Student: The target comes from the tRNA-binding domain of Methanocaldococcus jannaschii methionine--tRNA ligase: YLEKIDLRVGEVVEAEDIPKSKKLLKLMVDLGDEKRQIVSGIKGYYKPEDLVGKKVIVICNLKPAKLCGVLSEGMILAAEDDEGNVSLLTVDKDIKAGSKVR

The starting design is an 89-residue minibinder: SLYKEAFAVQDEIDALLKEQGHKDLGYSDIREDDNGNFVVEYDSSDDEEDYEVFAFNATLDTLKKFLAFVKENPNASADEVKKFLASLQ

In silico complex, binder last:
Amino acid sequence: YLEKIDLRVGEVVEAEDIPKSKKLLKLMVDLGDEKRQIVSGIKGYYKPEDLVGKKVIVICNLKPAKLCGVLSEGMILAAEDDEGNVSLLTVDKDIKAGSKVR
Amino acid sequence: SLYKEAFAVQDEIDALLKEQGHKDLGYSDIREDDNGNFVVEYDSSDDEEDYEVFAFNATLDTLKKFLAFVKENPNASADEVKKFLASLQ
């Protein structure tokens, strides 16, 4: 079951609002050997300027989606509590973008 | 997978609906499901109090029928569009 999910450490290198969306940000995420555009529903929890340089955990083997007209090639992981607080998953110690999660 | 063609058809639908004055139906989300079909989803982009999520399941053929309907009915209301989509389910 877990063997079918490709999780990797990514680093956010660009982030911007998607006009017309209250919920979505467009991110460019460095995965070491490639960069991917990922759309994430974290607008309002994080500002774009606070995301650049952040390490995140990425699902790399999702089928592409187009969200509010913007292509997304993955998903970044976040935790949400019962009060609706959202926190991005990251790495505890410094590790390079593209590192596999096991 | 037919997702590139499906996304292109939905892009054309969105463009026409925007030209026709639709505020919400011109901004779809589309993704491929596990069966090689598609899910298309709309929600209100600007109104937090009256959010409705409208979604439908589609094949490529369903999307092509939707495109044809939009071309043939440029004055259809949002409710008429949603009613048409429900009839394809």

How does it sit?

Tutor: Every structure and outcome here is computed rather than measured. The binder's first strand pairs with the target through a backbone hydrogen bond from I30 to target K66. Along that strand, Y27, D29, R31 and E32 rest against target K20, L67, A65 and K63, respectively. On the first helix, Y3 meets target P64, F7 covers target P64, A65 and K66, and D11 forms a salt bridge with that lysine. Binder D43 and D46 reach target K23 and K22 in a lysine-rich loop.

Student: How does the binder variant Y27E+E32Y compare?

Tutor: It ranks far lower than the start. The first strand gives up a ring against target K20 and an acid beside target K63. No reliable placement emerges, so the new contacts are unknown.

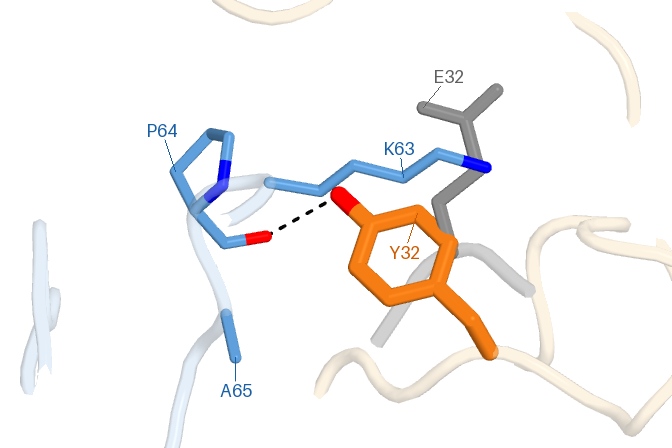
E32Y is shown with target K63, P64 and A65, the old side chain in gray, the new in orange and the target in blue. Here and below, any dashes link polar atoms that lie close in one sampled model; the text goes by what most predictions agree on, which may be fewer bonds.

Student: And the more conservative Y27F+E32D?

Tutor: Also far lower, with no dependable pose. Y27 loses only its hydroxyl, and the acid beside target K63 merely shortens. Hydrogen bonding or reach may matter, but the pair cannot tell us which.

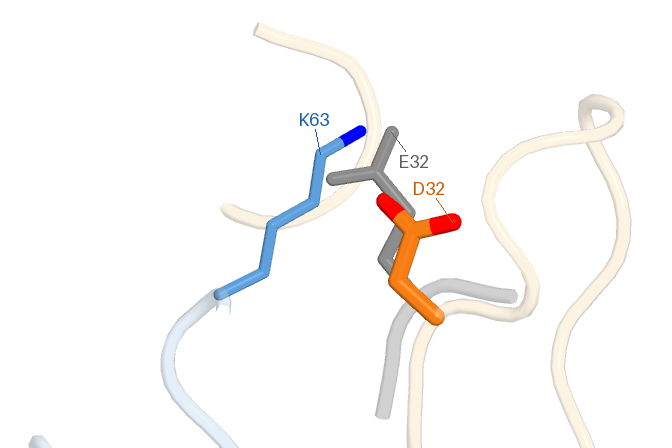
E32D is shown beside target K63.

Student: What about F7W+E32P?

Tutor: That ranks far lower, and its placement is uncertain. Tryptophan may be too bulky where F7 lies across target P64 to K66, while proline removes a backbone NH from the strand beside target K63.

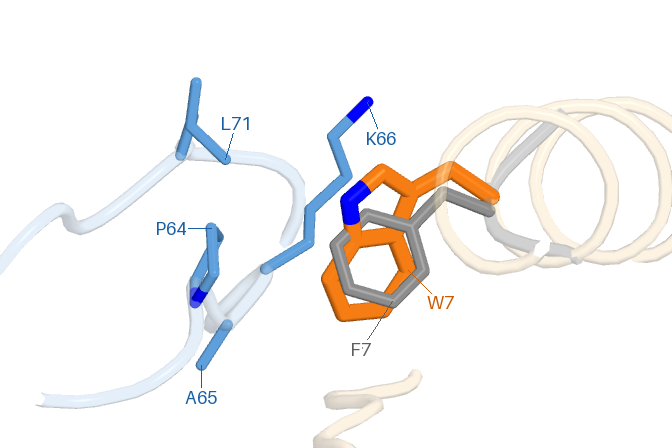
F7W is laid onto the earlier pose, with target P64, A65, K66 and L71.

Student: How does Y27K+E48D fare?

Tutor: It falls far lower, without a clear docking position. Lysine replaces the ring against target K20, plausibly bringing charge repulsion. Binder E48, in a loop, has no steady contact to lose, though its replacement could contribute.

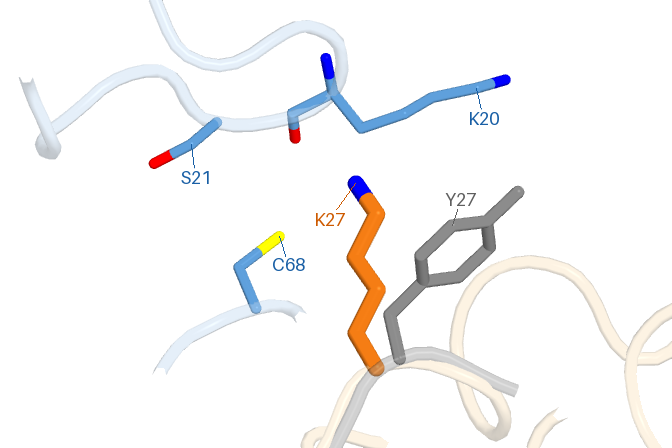
Y27K is overlaid on the earlier pose, with target K20, S21 and C68.

Student: What happens with F7E+I30G?

Tutor: The variant ranks far lower and cannot be placed with confidence. The helix loses its hydrophobic cover over target P64 and A65, and flexible glycine may loosen the strand that pairs with target K66.

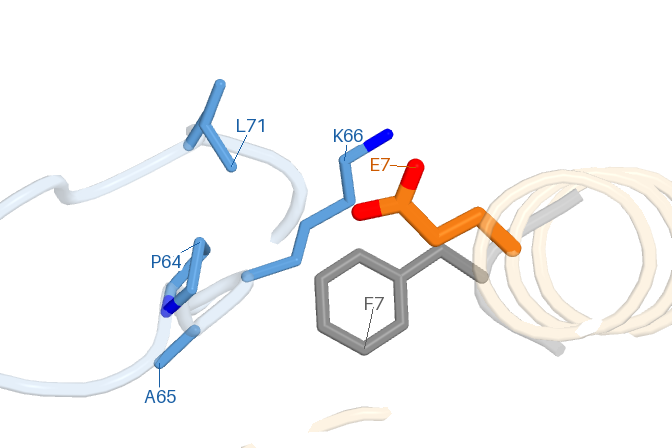
F7E is laid onto the earlier pose, with target P64, A65, K66 and L71.

Student: And D29R+I30Y?

Tutor: Far lower again, with the new contacts unresolved. D29 lies against target L67 and hydrogen bonds to the backbone of target C68. Larger side chains here and at neighboring I30 could crowd the paired strands.

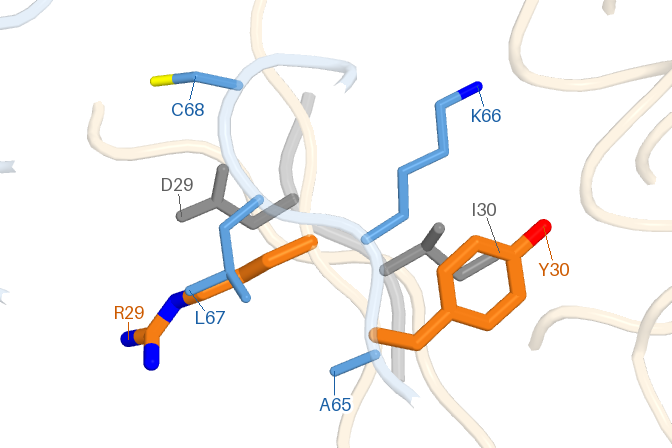
D29R+I30Y is shown with target A65, K66, L67 and C68.

Student: Where does S28V+D43E land?

Tutor: Much lower, with no trustworthy pose. Binder S28 only grazes target K66, C68 and G69, and branched valine may not fit there. On the second strand, D43E lengthens the acid paired with target K23. Either could be responsible.

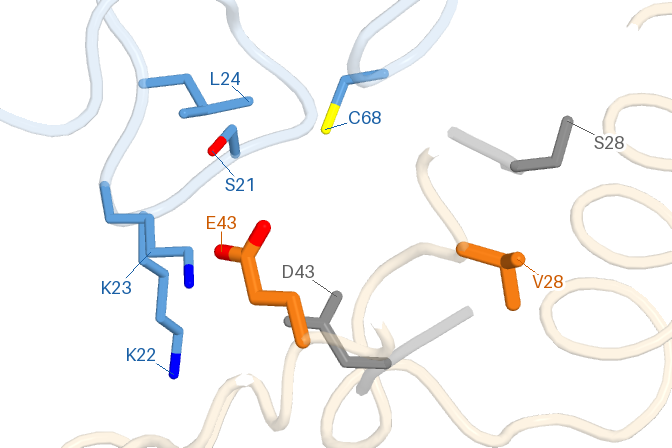
S28V+D43E is shown with target S21, K22, K23, L24 and C68.

Student: What does I30T+R31A do?

Tutor: It ranks far lower, leaving the docking uncertain. Threonine keeps isoleucine's branching but is more polar beside target K66, and alanine removes most of the side chain lying on target A65. Reduced packing is a plausible cause.

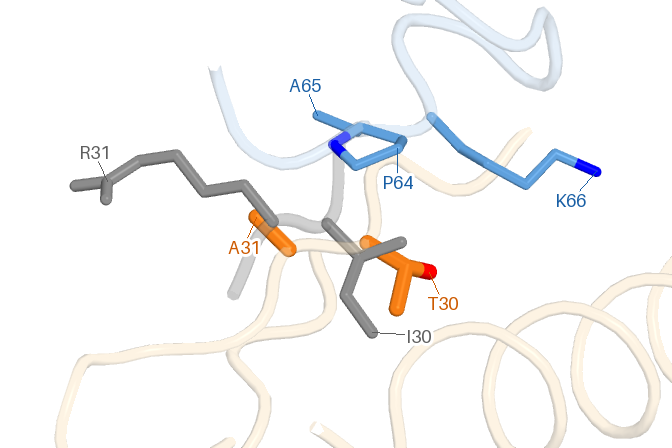
I30T+R31A is shown with target P64, A65 and K66.

Student: How about D11Y+D46Y?

Tutor: This too comes out far lower, without a reliable pose. Tyrosine cannot keep D11's salt bridge to target K66, and it might disturb the loop where D46's backbone bonds to target K22.

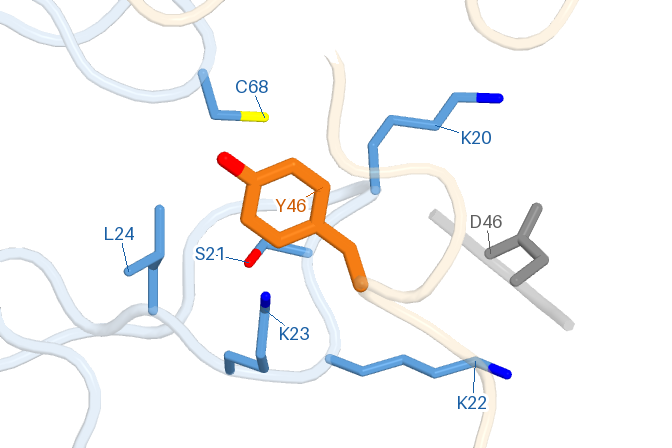
D46Y is overlaid on the earlier pose, with target K20 through L24 and C68.

Student: And D43Y+E52K?

Tutor: It ranks higher and becomes the working design. The salt bridge from D43 to target K23 disappears, and Y43 makes no steady target contact. Neither does binder position 52 on the third strand, before or after. These contacts do not explain the gain.

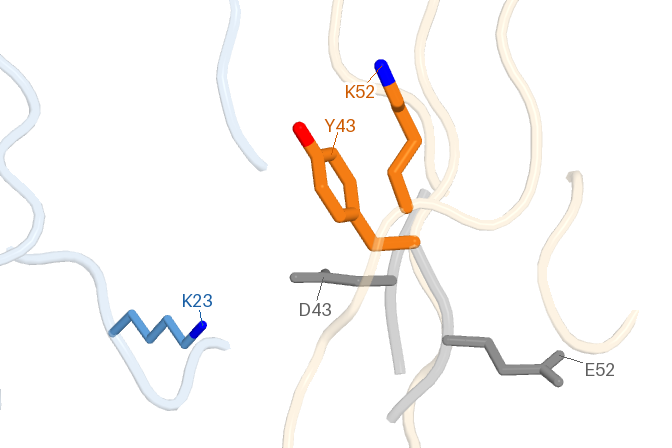
D43Y+E52K is shown with target K23.

Student: What does Y3S+E32F do on that background?

Tutor: It ranks far lower than the working design and has no dependable placement. Serine removes the ring on target P64. Phenylalanine replaces E32, which in the working design touches target K63 and shares a backbone hydrogen bond with target P64.

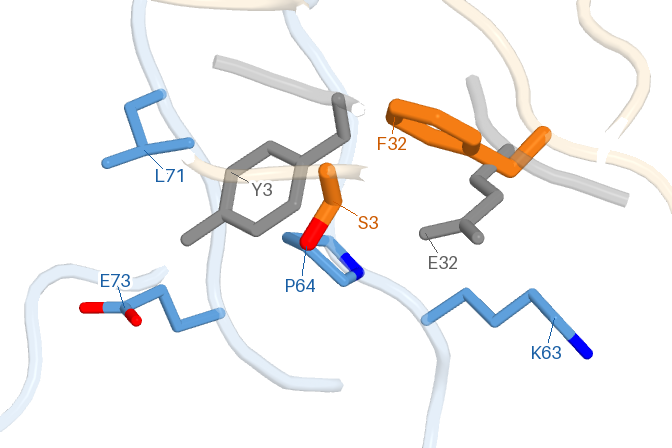
Y3S+E32F is shown with target K63, P64, L71 and E73.

Student: How does D29S+S45E compare?

Tutor: Higher, so both replacements carry forward. S29 still rests on target L67 but lacks aspartate's bond to target C68. Binder position 45, previously without steady contact, now brushes target K20. Elsewhere, G26's backbone bonds to target K20 and Y27 settles against target S21 and C68, while E32 loses its backbone bond to target P64. The smaller serine may let the strand reseat, though its effect is not isolated.

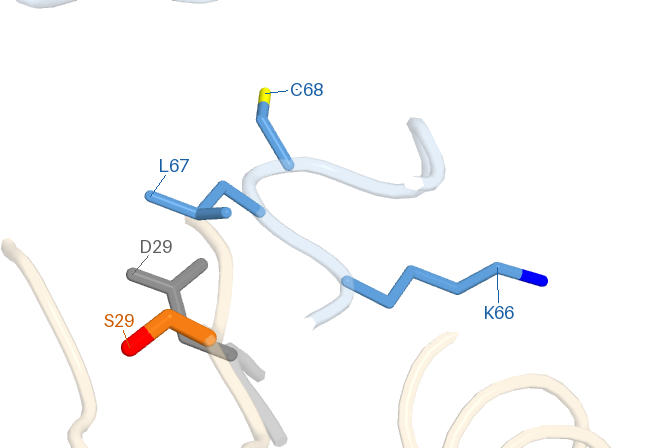
D29S is shown with target K66, L67 and C68.

Student: What about Y3E+R31F?

Tutor: That variant ranks lower. E3 still touches target P64, and F31 still touches target A65. E32 gains a salt bridge to target K63 and Y27 meets target K20, but G26 loses its bond to that lysine. Glutamate may cover proline less well than a ring does, although the contacts give no clear answer.

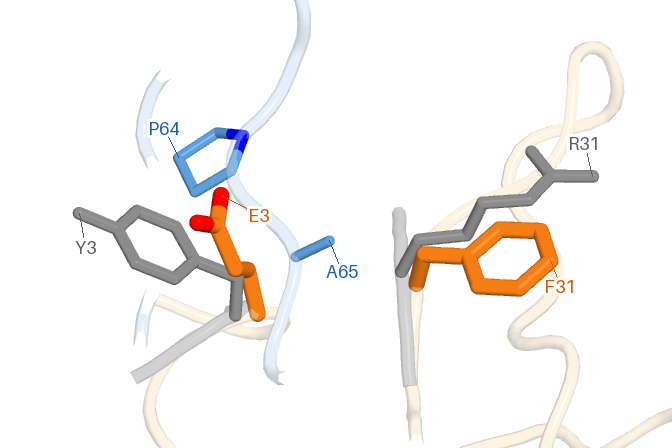
Y3E+R31F is shown with target P64 and A65.

Student: And G26K+D47E?

Tutor: It ranks about level, so the working design stays. G26's backbone bond to target K20 gives way to a bond from K26 to that residue's backbone. In the binder's loop, E47 bonds through its backbone to target K22, which D47 only grazes. Together they bring no clear advantage.

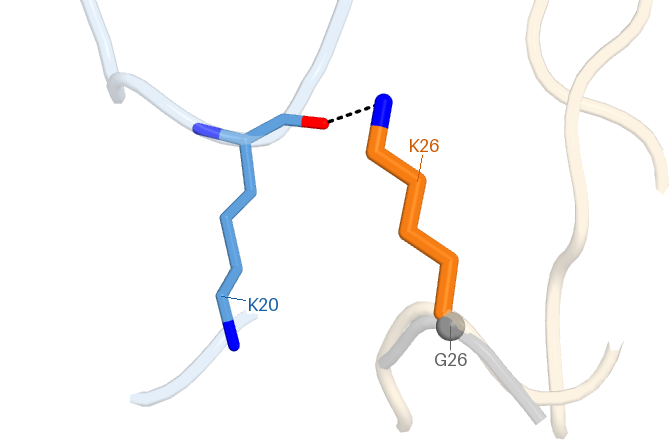
G26K is shown beside target K20.

Student: Where does K18E+E45R come out?

Tutor: It ranks higher and is the new working design. On the first helix, K18 puts a positive charge near target K20, whereas E18 forms a salt bridge with it. R45 lies against the same lysine, which E45 only brushes. D47's backbone gains a bond to target K22, and G26 loses its bond to target K20. Turning repulsion into attraction probably helps, but arginine's packing may contribute too.

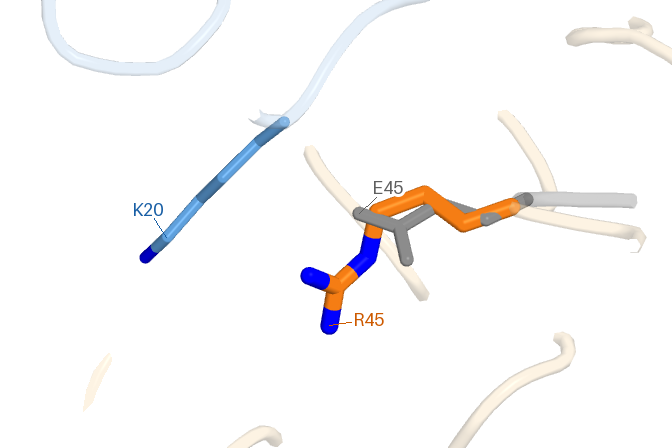
E45R is shown beside target K20.

Student: What happens with I30M+E32P?

Tutor: It drops far lower. M30 keeps the backbone bond to target K66 but loses isoleucine's packing there. P32 touches target P64 as well as K63, yet has no charge to complement the lysine and may strain the strand.

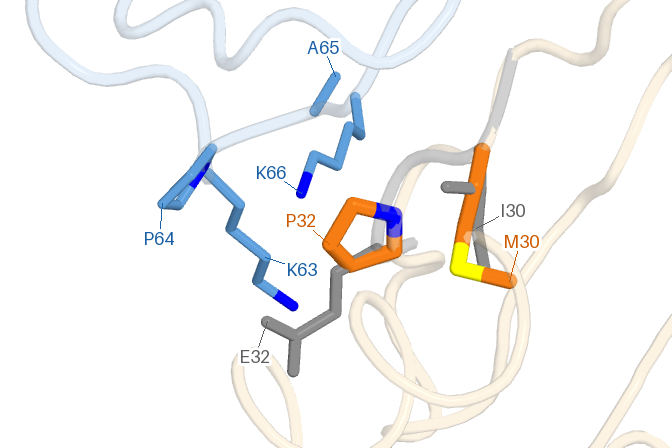
I30M+E32P is shown with target K63, P64, A65 and K66.

Student: And I30L+E48I?

Tutor: This pair ranks lower. Leucine likewise keeps the backbone bond and loses the packing against target K66, while binder position 48 only skims target K22 either way. Isoleucine's particular shape seems to suit this strand.

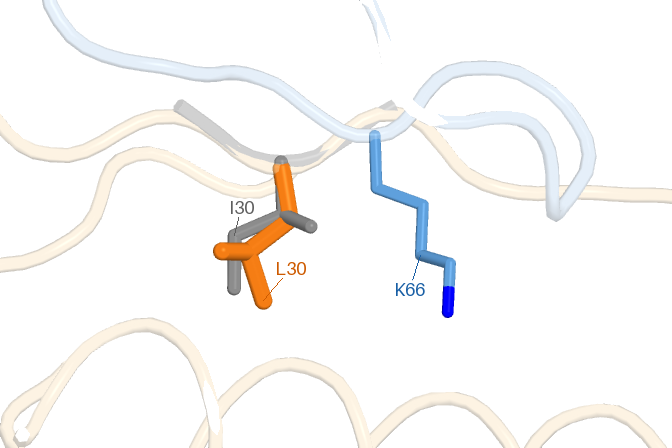
I30L is shown beside target K66.

Student: How does D11M+Y27F fare?

Tutor: Far lower, and no reliable pose emerges. Methionine cannot form D11's salt bridge with target K66. In the working design, Y27 nestles against target S21, L24 and C68 and hydrogen bonds to that serine, so losing its hydroxyl may also be costly.

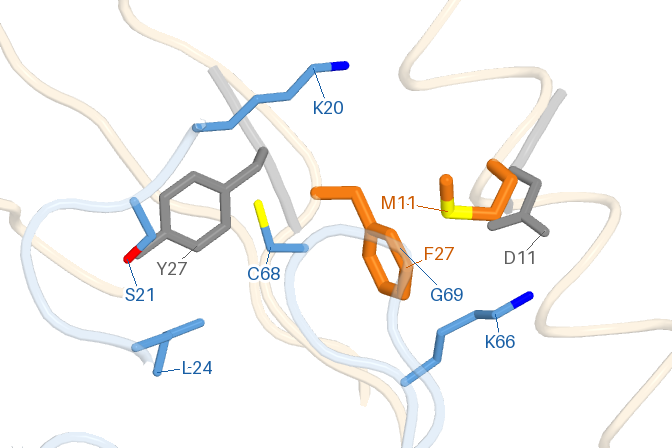
D11M+Y27F is laid onto the earlier pose, with target K20, S21, L24, K66, C68 and G69.

Student: What about F7Y+D50H?

Tutor: It ranks far lower. Y7 keeps F7's contacts with target P64, A65, K66 and L71, adding a bond to the proline's backbone. On the third strand, however, D50 hydrogen bonds with target S21, K22 and K23, whereas H50 merely leans on the last. Y27 also loses target S21 and R45 loses target K20, though E32 gains a salt bridge to target K63. Disruption around the target's loop seems the likelier cause, but neither replacement is tested alone.

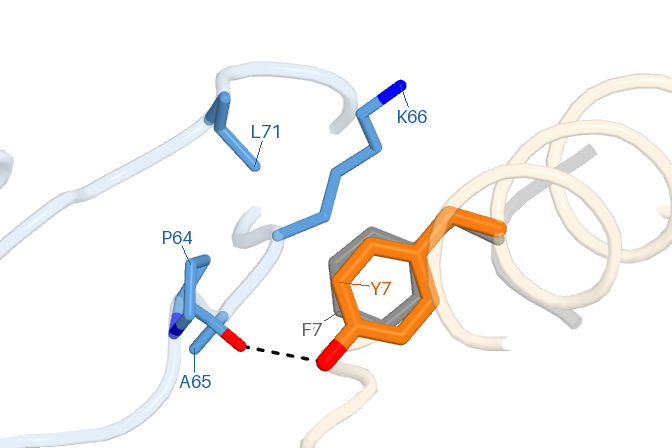
F7Y is shown with target P64, A65, K66 and L71.

Student: Which design is best overall?

Tutor: The one carrying K18E+D29S+D43Y+S45R+E52K, which ranks far higher than the start and has a confidently predicted interface: SLYKEAFAVQDEIDALLEEQGHKDLGYSSIREDDNGNFVVEYYSRDDEEDYKVFAFNATLDTLKKFLAFVKENPNASADEVKKFLASLQ

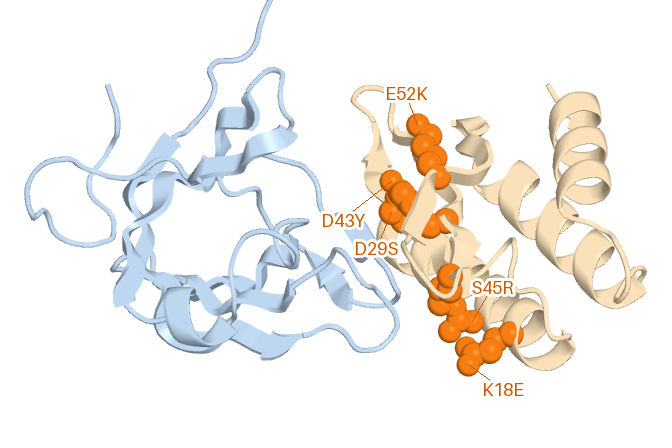
The final complex shows the target in pale blue and the binder in pale orange, with side chains that differ from the start as orange spheres.

Student: So what does this target want from a binder?

Tutor: The predictions favor a strand whose backbone pairs with target C68 and K66 through binder S28 and I30. They favor isoleucine at 30, a small residue at 29, and R31 and E32 against target A65 and K63. From the helix, they favor aromatic Y3 and F7 over the patch around target P64, with acidic D11 beside target K66.

At the target's lysine-rich loop, the favored binder offers E18 and R45 to target K20, Y27's ring and hydroxyl to target S21, and the short acid D50 to target S21 through K23. Placement of charge seems to matter more than overall acidity, since the salt bridge from binder D43 is dispensable.

The predictions argue against crowding the first strand, putting glycine or proline at binder positions 30 and 32, respectively, or giving up those rings and the acids at 11, 32 and 50. Because the replacements come in pairs, each single-position preference remains an inference.